# Substitutions in a minibinder against a LexA family transcriptional regulator

The target is a LexA family transcriptional regulator from Coriobacteriia.

Target sequence: MAGSPFARNIRAIRENAELTQEQFADAIGVNRQAVYTWEAGRVQKPRQKSVVDGICSAFSVTEQDLFGYADGFYAKLHGLTDAPAGAIAAKPSSALVPLLGTTHMGEFEDEGECDRMVEVPASVAEAHPGGFCVRADGECMNNRYPSDSVLFVDPHMQPFDGCAVLAETQDFQSIVRKYSRGASALMLSPDSHGCEFEDIIVRADDAPIMLKGVVVWYQAEKDVR

Starting binder: SNLLFEVSQAFHEANVLMMADDPEADEAYEEALEALKEALKELKETEDPKDLRKKANKAIRRSTPYYASEEFSQQKKVIDEVLN

Computed backbone of the complex, before any changes:
């Protein structure tokens, strides 16, 4: 089962200690349902720092041991000392991250839409902590990626001229555009062919637009035919 | 002046803090819930409750990379309290 680094690492820590999920939860002072949720890959980390600190203290691991794809983690956990870096065990090749913004069954009326996960390369998820995915909608960026691509968004990266950003308008339209910042205005431009799309120019007095992050990766949702 | 857009921005900020495990995340989330409550109180004077419920859920979910079941329950309680 491929999962987030946290899901995989928490399971390894718990199983190495020979604890059930309930016993693990008791050891760190959380509800057993939380441990289930972590190991199921539904969250990338606990919400509270005190919980992270409790895990690290109780099991003598670091935050990198919990959240990283660090080479040699499993060897460290099992006491091996002589393996070359990266040679101890196969790293997971993929990670699960949230997929947002689909309305397959209408508006966000169904419980669990925010729980949908998608597999991405582990290296992408590790390089961009807190990253999430959205589906590309429309043809406005078809010079960069196919329509219906799954886009990976880094919400912490500062936009730079020429990057693709995910933005949301006041009409709750999610759009991806090429970012360009001038002295008095922000410009969000299409990067497309075969279609006509207009620039969006945002000045200080205009209705605000929410920048949700920089697109740093894309992949196909389905087999290419 | 779209009140639900401001609510969406508040939830987005809370979610970014939450994903970073920032100590301010819980306070930001509670402020977003309060903003939702106040926006719905104002908007229900002029909008159909069924339409407003759909718009509110859309605003929250489109700003949100990830929620646990507790957050979903809290959001539903706020919406139901104001609109039922």

All structures and binding changes described here are computational predictions, not experimental observations.

## Round 1: H12Y, N57K, E71Q

The binder's His12, on helix 1, rests against target Met210 and Lys212, its Asn57 meets target Phe108, and its Glu71 has no stable partner. With H12Y, N57K and E71Q installed, predicted binding is about equivalent, and the starting design remains the incumbent. In a shifted pose, Tyr12 adds a hydrogen bond to the Lys212 backbone while Lys57 leaves Phe108, changes that may cancel.

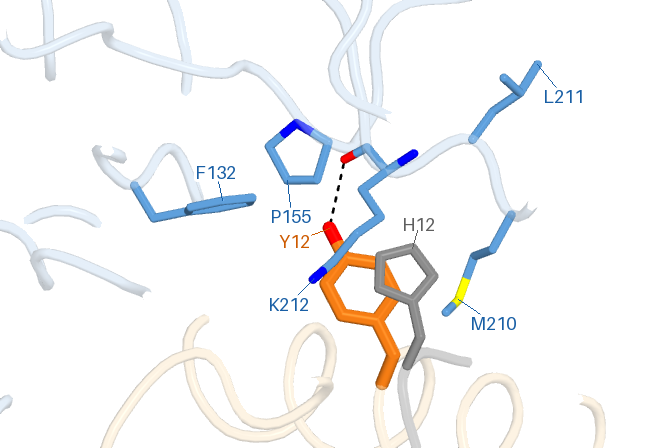
H12Y near target Met210 and Lys212, with the old side chain gray, the new orange and target residues blue. Only one of the repeated predictions is pictured each time, with dashes for its possible hydrogen bonds; the text follows the consensus of the predictions, so the two can differ.

## Round 2: M19E

M19E puts a charge on helix 1 where methionine touches target Gly130. The modelled complex is about as stable as before, and the substitution is set aside. The variant cannot be placed reliably, so its contacts offer no explanation.

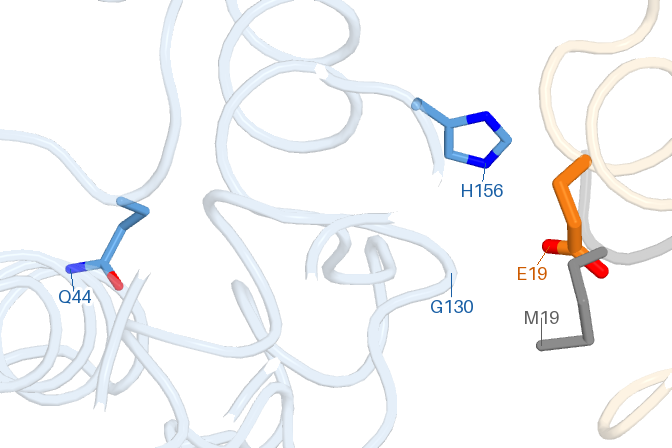
M19E beside target Gln44, Gly130 and His156.

## Round 3: F5M, S8I

The binder's Phe5 nestles among target Glu168, Thr169, Gln170, Phe172, Pro208, Ile209 and Met210, a patch that its Ser8 only grazes. When F5M and S8I enter the incumbent, predicted binding weakens. The pose is uncertain; flexible methionine may fill the site less well than a ring, or isoleucine may crowd it.

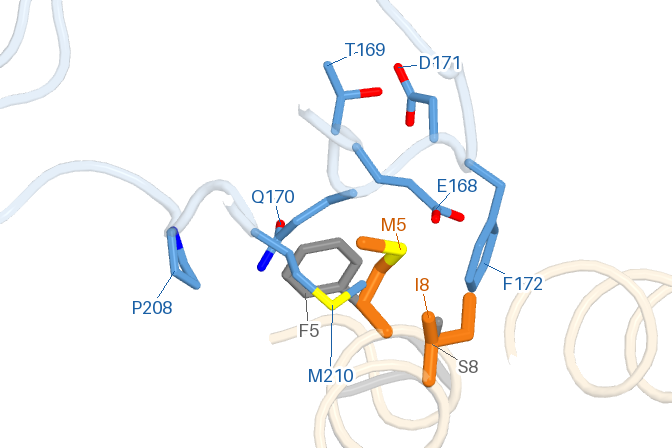
F5M and S8I laid onto the earlier pose, near target Phe172 and Met210.

## Round 4: H12W

H12W enlarges the ring lying against target Met210 and Lys212. The variant shows greatly improved predicted binding and becomes the incumbent. Trp12 keeps both partners and reaches target Phe132, while a shift in pose brings binder Ser8 onto target Phe172 in place of binder Leu4. The broad indole probably covers hydrophobic surface that neither histidine nor tyrosine spans.

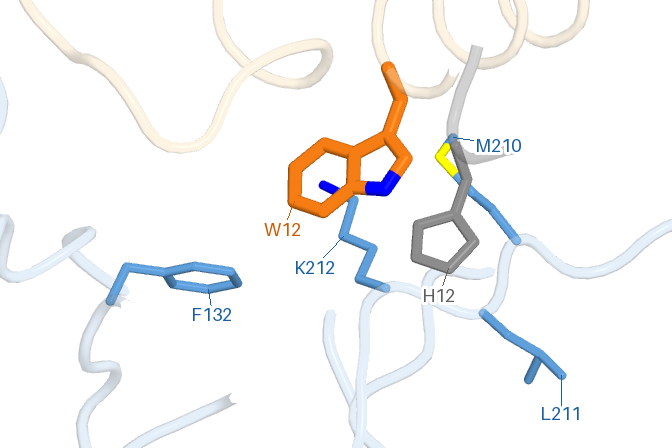
H12W among target Phe132, Met210 and Lys212.

## Round 5: L4M, F5L, Y66L

In the binder, Leu4 now brushes target Phe172, Phe5 occupies its patch, and Tyr66 leans on target Arg42. If L4M, F5L and Y66L are introduced, the target is expected to find the binder a far looser partner. No reliable pose emerges. Losing aromatic surface is a plausible cause, although the substitutions cannot be separated.

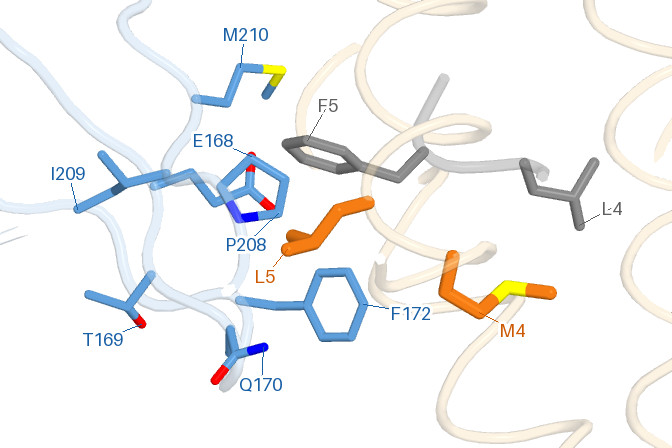
F5L and L4M near target Phe172, Pro208 and Met210.

## Round 6: N57K, Y67P, A68D

The binder's Asn57 now lacks a partner; in the loop after helix 3, Tyr67 contacts target Asp115 and Ala68 skims target Tyr36 and Arg42. Together, N57K, Y67P and A68D are predicted to leave binding about unchanged, and the incumbent stays. The pose moves, setting Pro67 against target Glu113 and Asp68 near the like-charged Asp115. The loop seems tolerant at this stage.

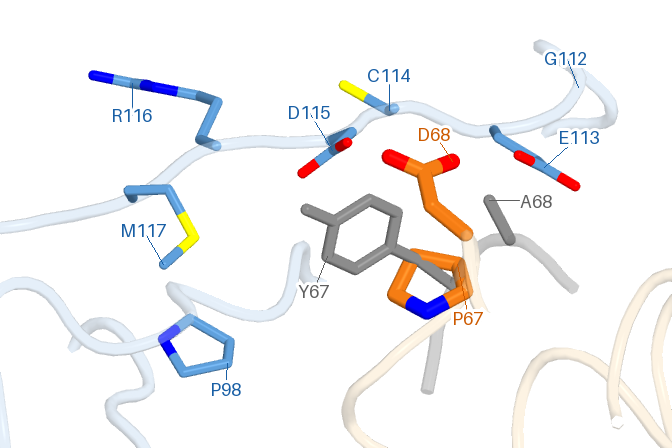
Y67P and A68D near target Glu113 and Asp115.

## Round 7: E6R, M19E

On binder helix 1, Glu6 makes no lasting contact and Met19 still touches target Gly130. With E6R and M19E installed, the design is a better predicted binder and becomes the incumbent. As the pose adjusts, Arg6 meets target Pro208, Glu19 contacts target Arg42 and Gly130, and binder Tyr66 hydrogen-bonds to the Gly130 backbone. The earlier neutrality of M19E suggests a role for Arg6, but that comparison predates Trp12.

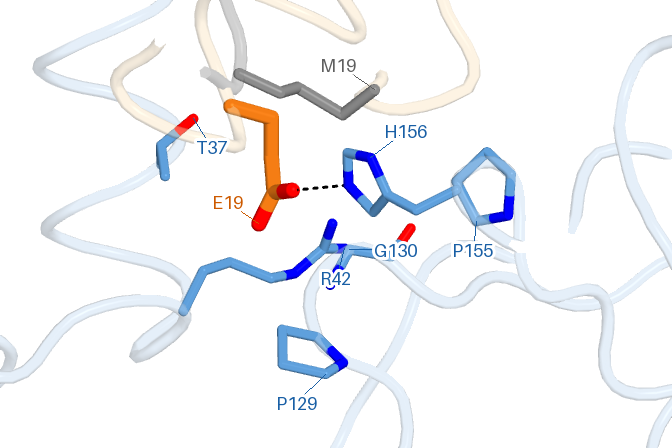
M19E near target Arg42 and Gly130.

## Round 8: Y29F, S69E, Q75E

The binder's Tyr29, on helix 2, and Ser69 and Gln75, on helix 4, all lack steady contacts. Owing to Y29F, S69E and Q75E, the modelled complex strengthens, and all three are carried forward. In a shifted pose, target Arg47 lies against Phe29, forms a salt bridge with Glu75 and hydrogen-bonds to binder Asn15; Glu69 remains free. An aromatic face and a carboxylate both suit arginine's flat, positive guanidinium group, which may explain the gain.

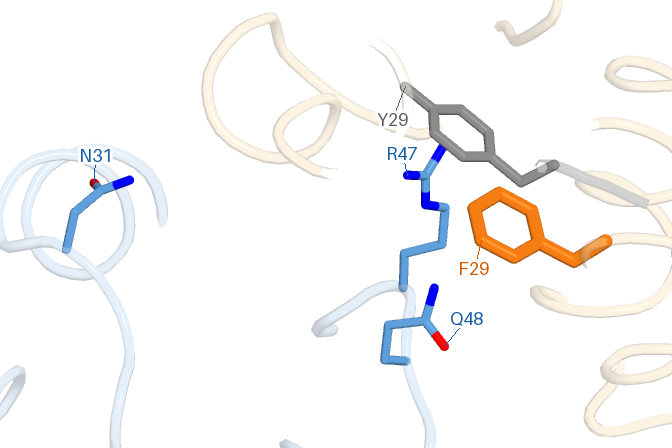
Y29F beside target Asn31, Arg47 and Gln48.

## Round 9: R62K

Arg62, on binder helix 3, forms a salt bridge with target Glu168, lies against target Phe108 and Phe172, and hydrogen-bonds to target Ser174 and the Phe172 backbone. When R62K is introduced, predicted binding is essentially unchanged, and arginine stays. Lysine keeps the salt bridge and Phe172 packing, suggesting that the lost hydrogen bonds add little.

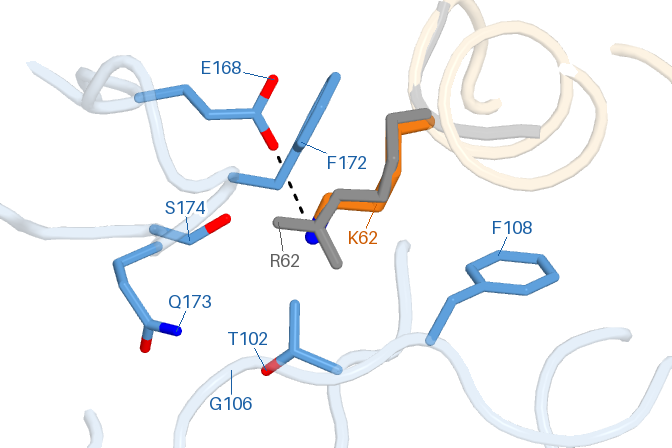
R62K among target Phe108, Glu168, Phe172 and Ser174.

## Round 10: R62L

R62L removes the charge that pairs with target Glu168. This variant shows roughly unchanged computed binding and is not adopted. Leucine retains the packing against target Phe172 and a hydrogen bond from its own backbone to target Lys212. Even the salt bridge appears dispensable, perhaps because it barely repays the cost of shedding water.

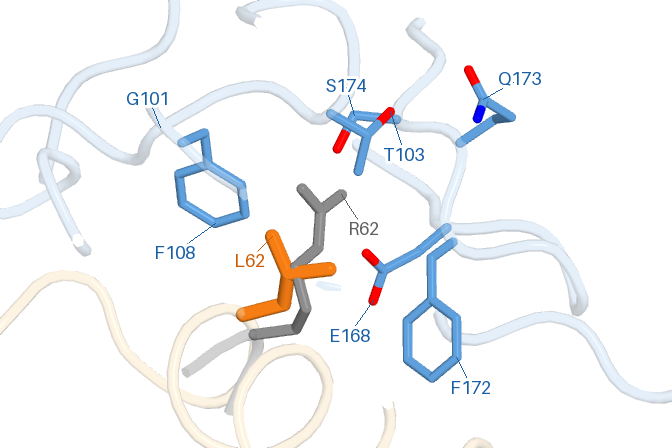
R62L near target Glu168 and Phe172.

## Round 11: W12F, E19M, E70D

The binder's Trp12 covers target Phe132, Met210 and Lys212, its Glu19 backbone bonds to target Lys45, and its Glu70 touches target Gln33 and hydrogen-bonds to target Thr37. With W12F, E19M and E70D built in, the target is expected to find a much looser partner. Phe12 misses Phe132, Met19 merely rests on Lys45, and the shorter Asp70 loses both partners. Reduced reach at position 12 would agree with round 4, though each substitution may contribute.

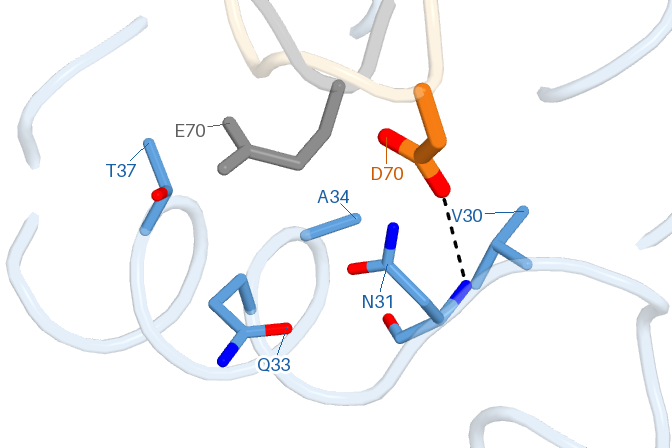
E70D near target Asn31, Gln33 and Thr37.

## Round 12: N15D, Y67P

Target Arg47 hydrogen-bonds to binder Asn15 and lies against binder Tyr67. In combination, N15D and Y67P are predicted to weaken binding severely. Asp15 gains a salt bridge to Arg47, but Pro67 sits on target Val43 instead, and packing against target Pro155, Leu100 and Gln33 is lost. Proline, tolerated in round 6, may cost more now that tyrosine helps enclose Arg47, or aspartate may be responsible.

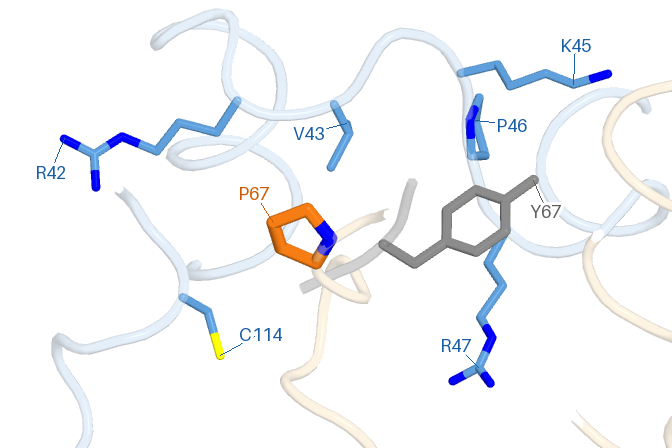
Y67P near target Val43 and Arg47.

## Round 13: E75I

E75I replaces the helix 4 glutamate paired with target Arg47. With it installed, the design is predicted to be an inferior binder. Isoleucine only brushes target Phe108, the pose shifts, and bonds vanish between binder Asn15 and Arg47 and between binder Glu19 and Asp21 and target Lys45. The Glu75 salt bridge probably holds this polar region in register.

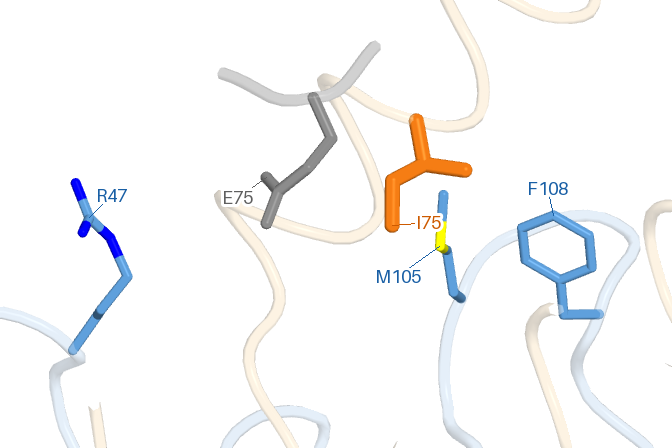
E75I with target Arg47, Met105 and Phe108.

## Round 14: N15D, Y67P, A68V

The binder's Asn15 and Tyr67 engage target Arg47, while its Ala68 lightly touches target Thr37, Arg42 and Val43. Owing to N15D, Y67P and A68V, the modelled complex weakens greatly. Val68 meets Thr37 and Asp15 pairs with Arg47, but Pro67 has no steady partner and binder Phe29 leaves Arg47. The added packing apparently cannot rescue the pair from round 12.

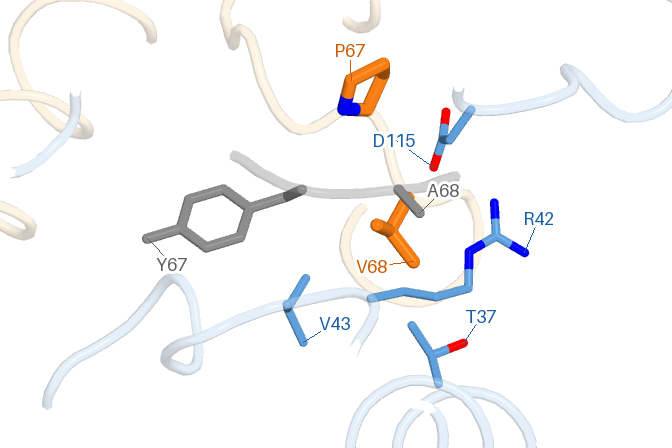
Y67P and A68V near target Thr37 and Val43, with the old binder laid onto the new pose.

## Round 15: Q9M, N15D

On binder helix 1, Gln9 rests on target Met210 and Asn15 bonds to target Arg47. When Q9M and N15D enter the incumbent, predicted binding falls sharply. Met9 adds target Pro208 and Asp15 forms its salt bridge, yet binder Phe29 loses Arg47 and binder Ser8 loses target Phe172. Since Tyr67 is intact, suspicion falls on the recurring aspartate.

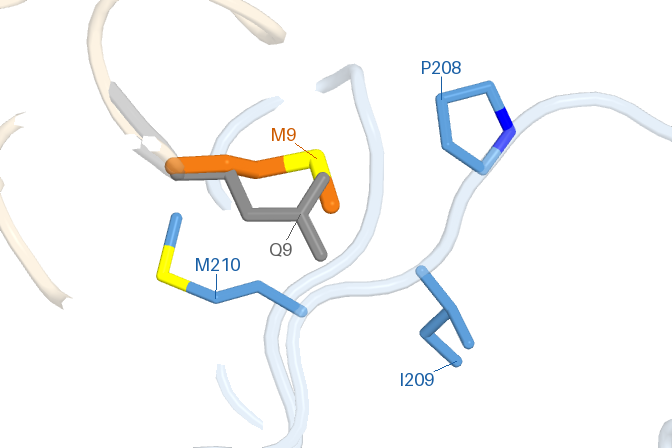
Q9M beside target Pro208, Ile209 and Met210.

## Round 16: F5L, D21E, F29Y

The binder's Phe5 fills the patch around target Phe172, its Asp21 pairs with target Lys45, and its Phe29 contacts target Arg47. The F5L, D21E and F29Y variant shows reduced predicted binding. In an altered pose, Leu5 loses target Glu168 and Ile209, Glu21 trades its salt bridge for target Pro46 and the Arg47 backbone, and Tyr29 only grazes target Gln33. Any of these could explain the decline.

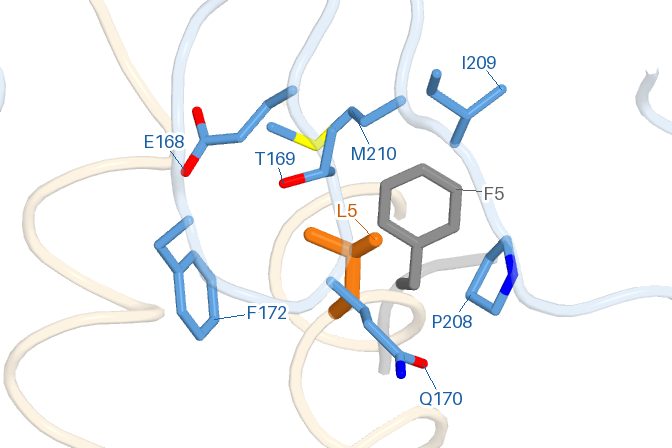
F5L among target Glu168, Phe172 and Ile209.

## Round 17: N15D, E45K

The binder's Asn15 bonds to target Arg47, whereas its Glu45, on helix 2, has no stable contact. If N15D and E45K are introduced, the target is expected to hold the binder more loosely. The new lysine is also unengaged, which implicates Asp15 without isolating it. Aspartate again forms a salt bridge to Arg47, so its local contacts do not explain the loss.

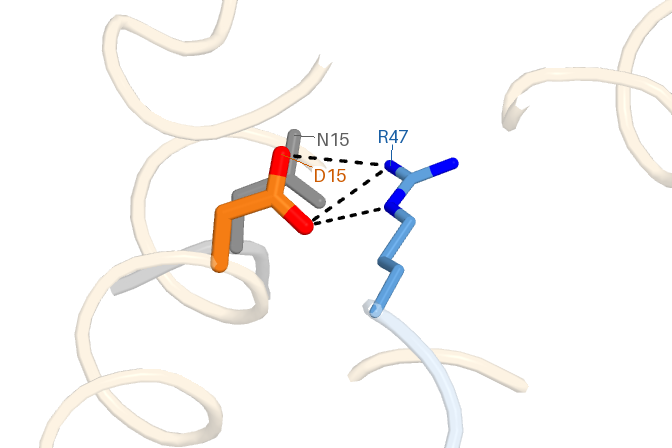
N15D beside target Arg47.

## Round 18: F29L, Y66L, E75I

The binder's Phe29 and Glu75 hold target Arg47, and its Tyr66 touches target Gly130 and bonds to that backbone. Together, F29L, Y66L and E75I are predicted to weaken binding greatly. The pose shifts, Leu29 and Ile75 disengage, and Leu66 moves to target Pro98. Aliphatic side chains presumably cannot replace the lost aromatic and polar interactions.

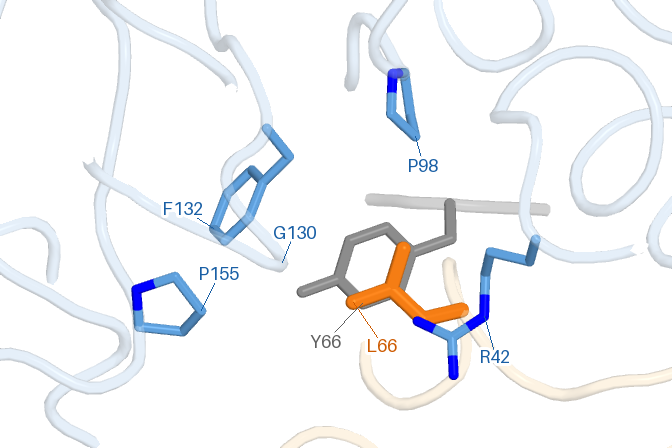
Y66L near target Pro98, Gly130 and Phe132.

## The resulting design and the target's preferences

The best design is the incumbent from round 8. It carries E6R, H12W, M19E, Y29F, S69E and Q75E, has a confidently modelled interface, and is predicted to bind far better than the start.

Final binder: SNLLFRVSQAFWEANVLMEADDPEADEAFEEALEALKEALKELKETEDPKDLRKKANKAIRRSTPYYAEEEFSQEKKVIDEVLN

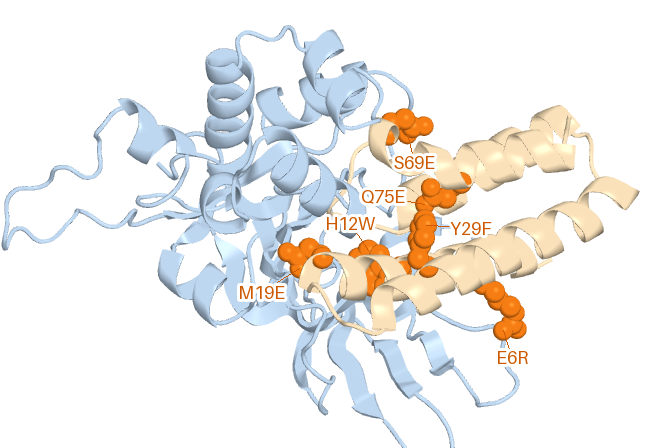
The final complex, with the target pale blue, the binder pale orange and substituted side chains as orange spheres.

The predictions favor large aromatic side chains on binder helix 1: Phe5 against target Phe172 and its neighbors, and Trp12, the clearest single gain, across target Phe132, Met210 and Lys212. They also favor surrounding target Arg47 with the binder's acidic Glu75, aromatic Phe29 and Tyr67, and neutral Asn15, although only Glu75 is tested alone. The binder's Arg6, Glu19, Asp21, Tyr66 and Glu70 appear useful on the evidence of combined substitutions, while its position 62 accepts arginine, lysine or leucine.

The predictions disfavor variants with smaller side chains at binder positions 5 and 12, leucine at 66 or isoleucine at 75. They also argue against aspartate at 15: every variant carrying it gains a salt bridge and still loses predicted affinity.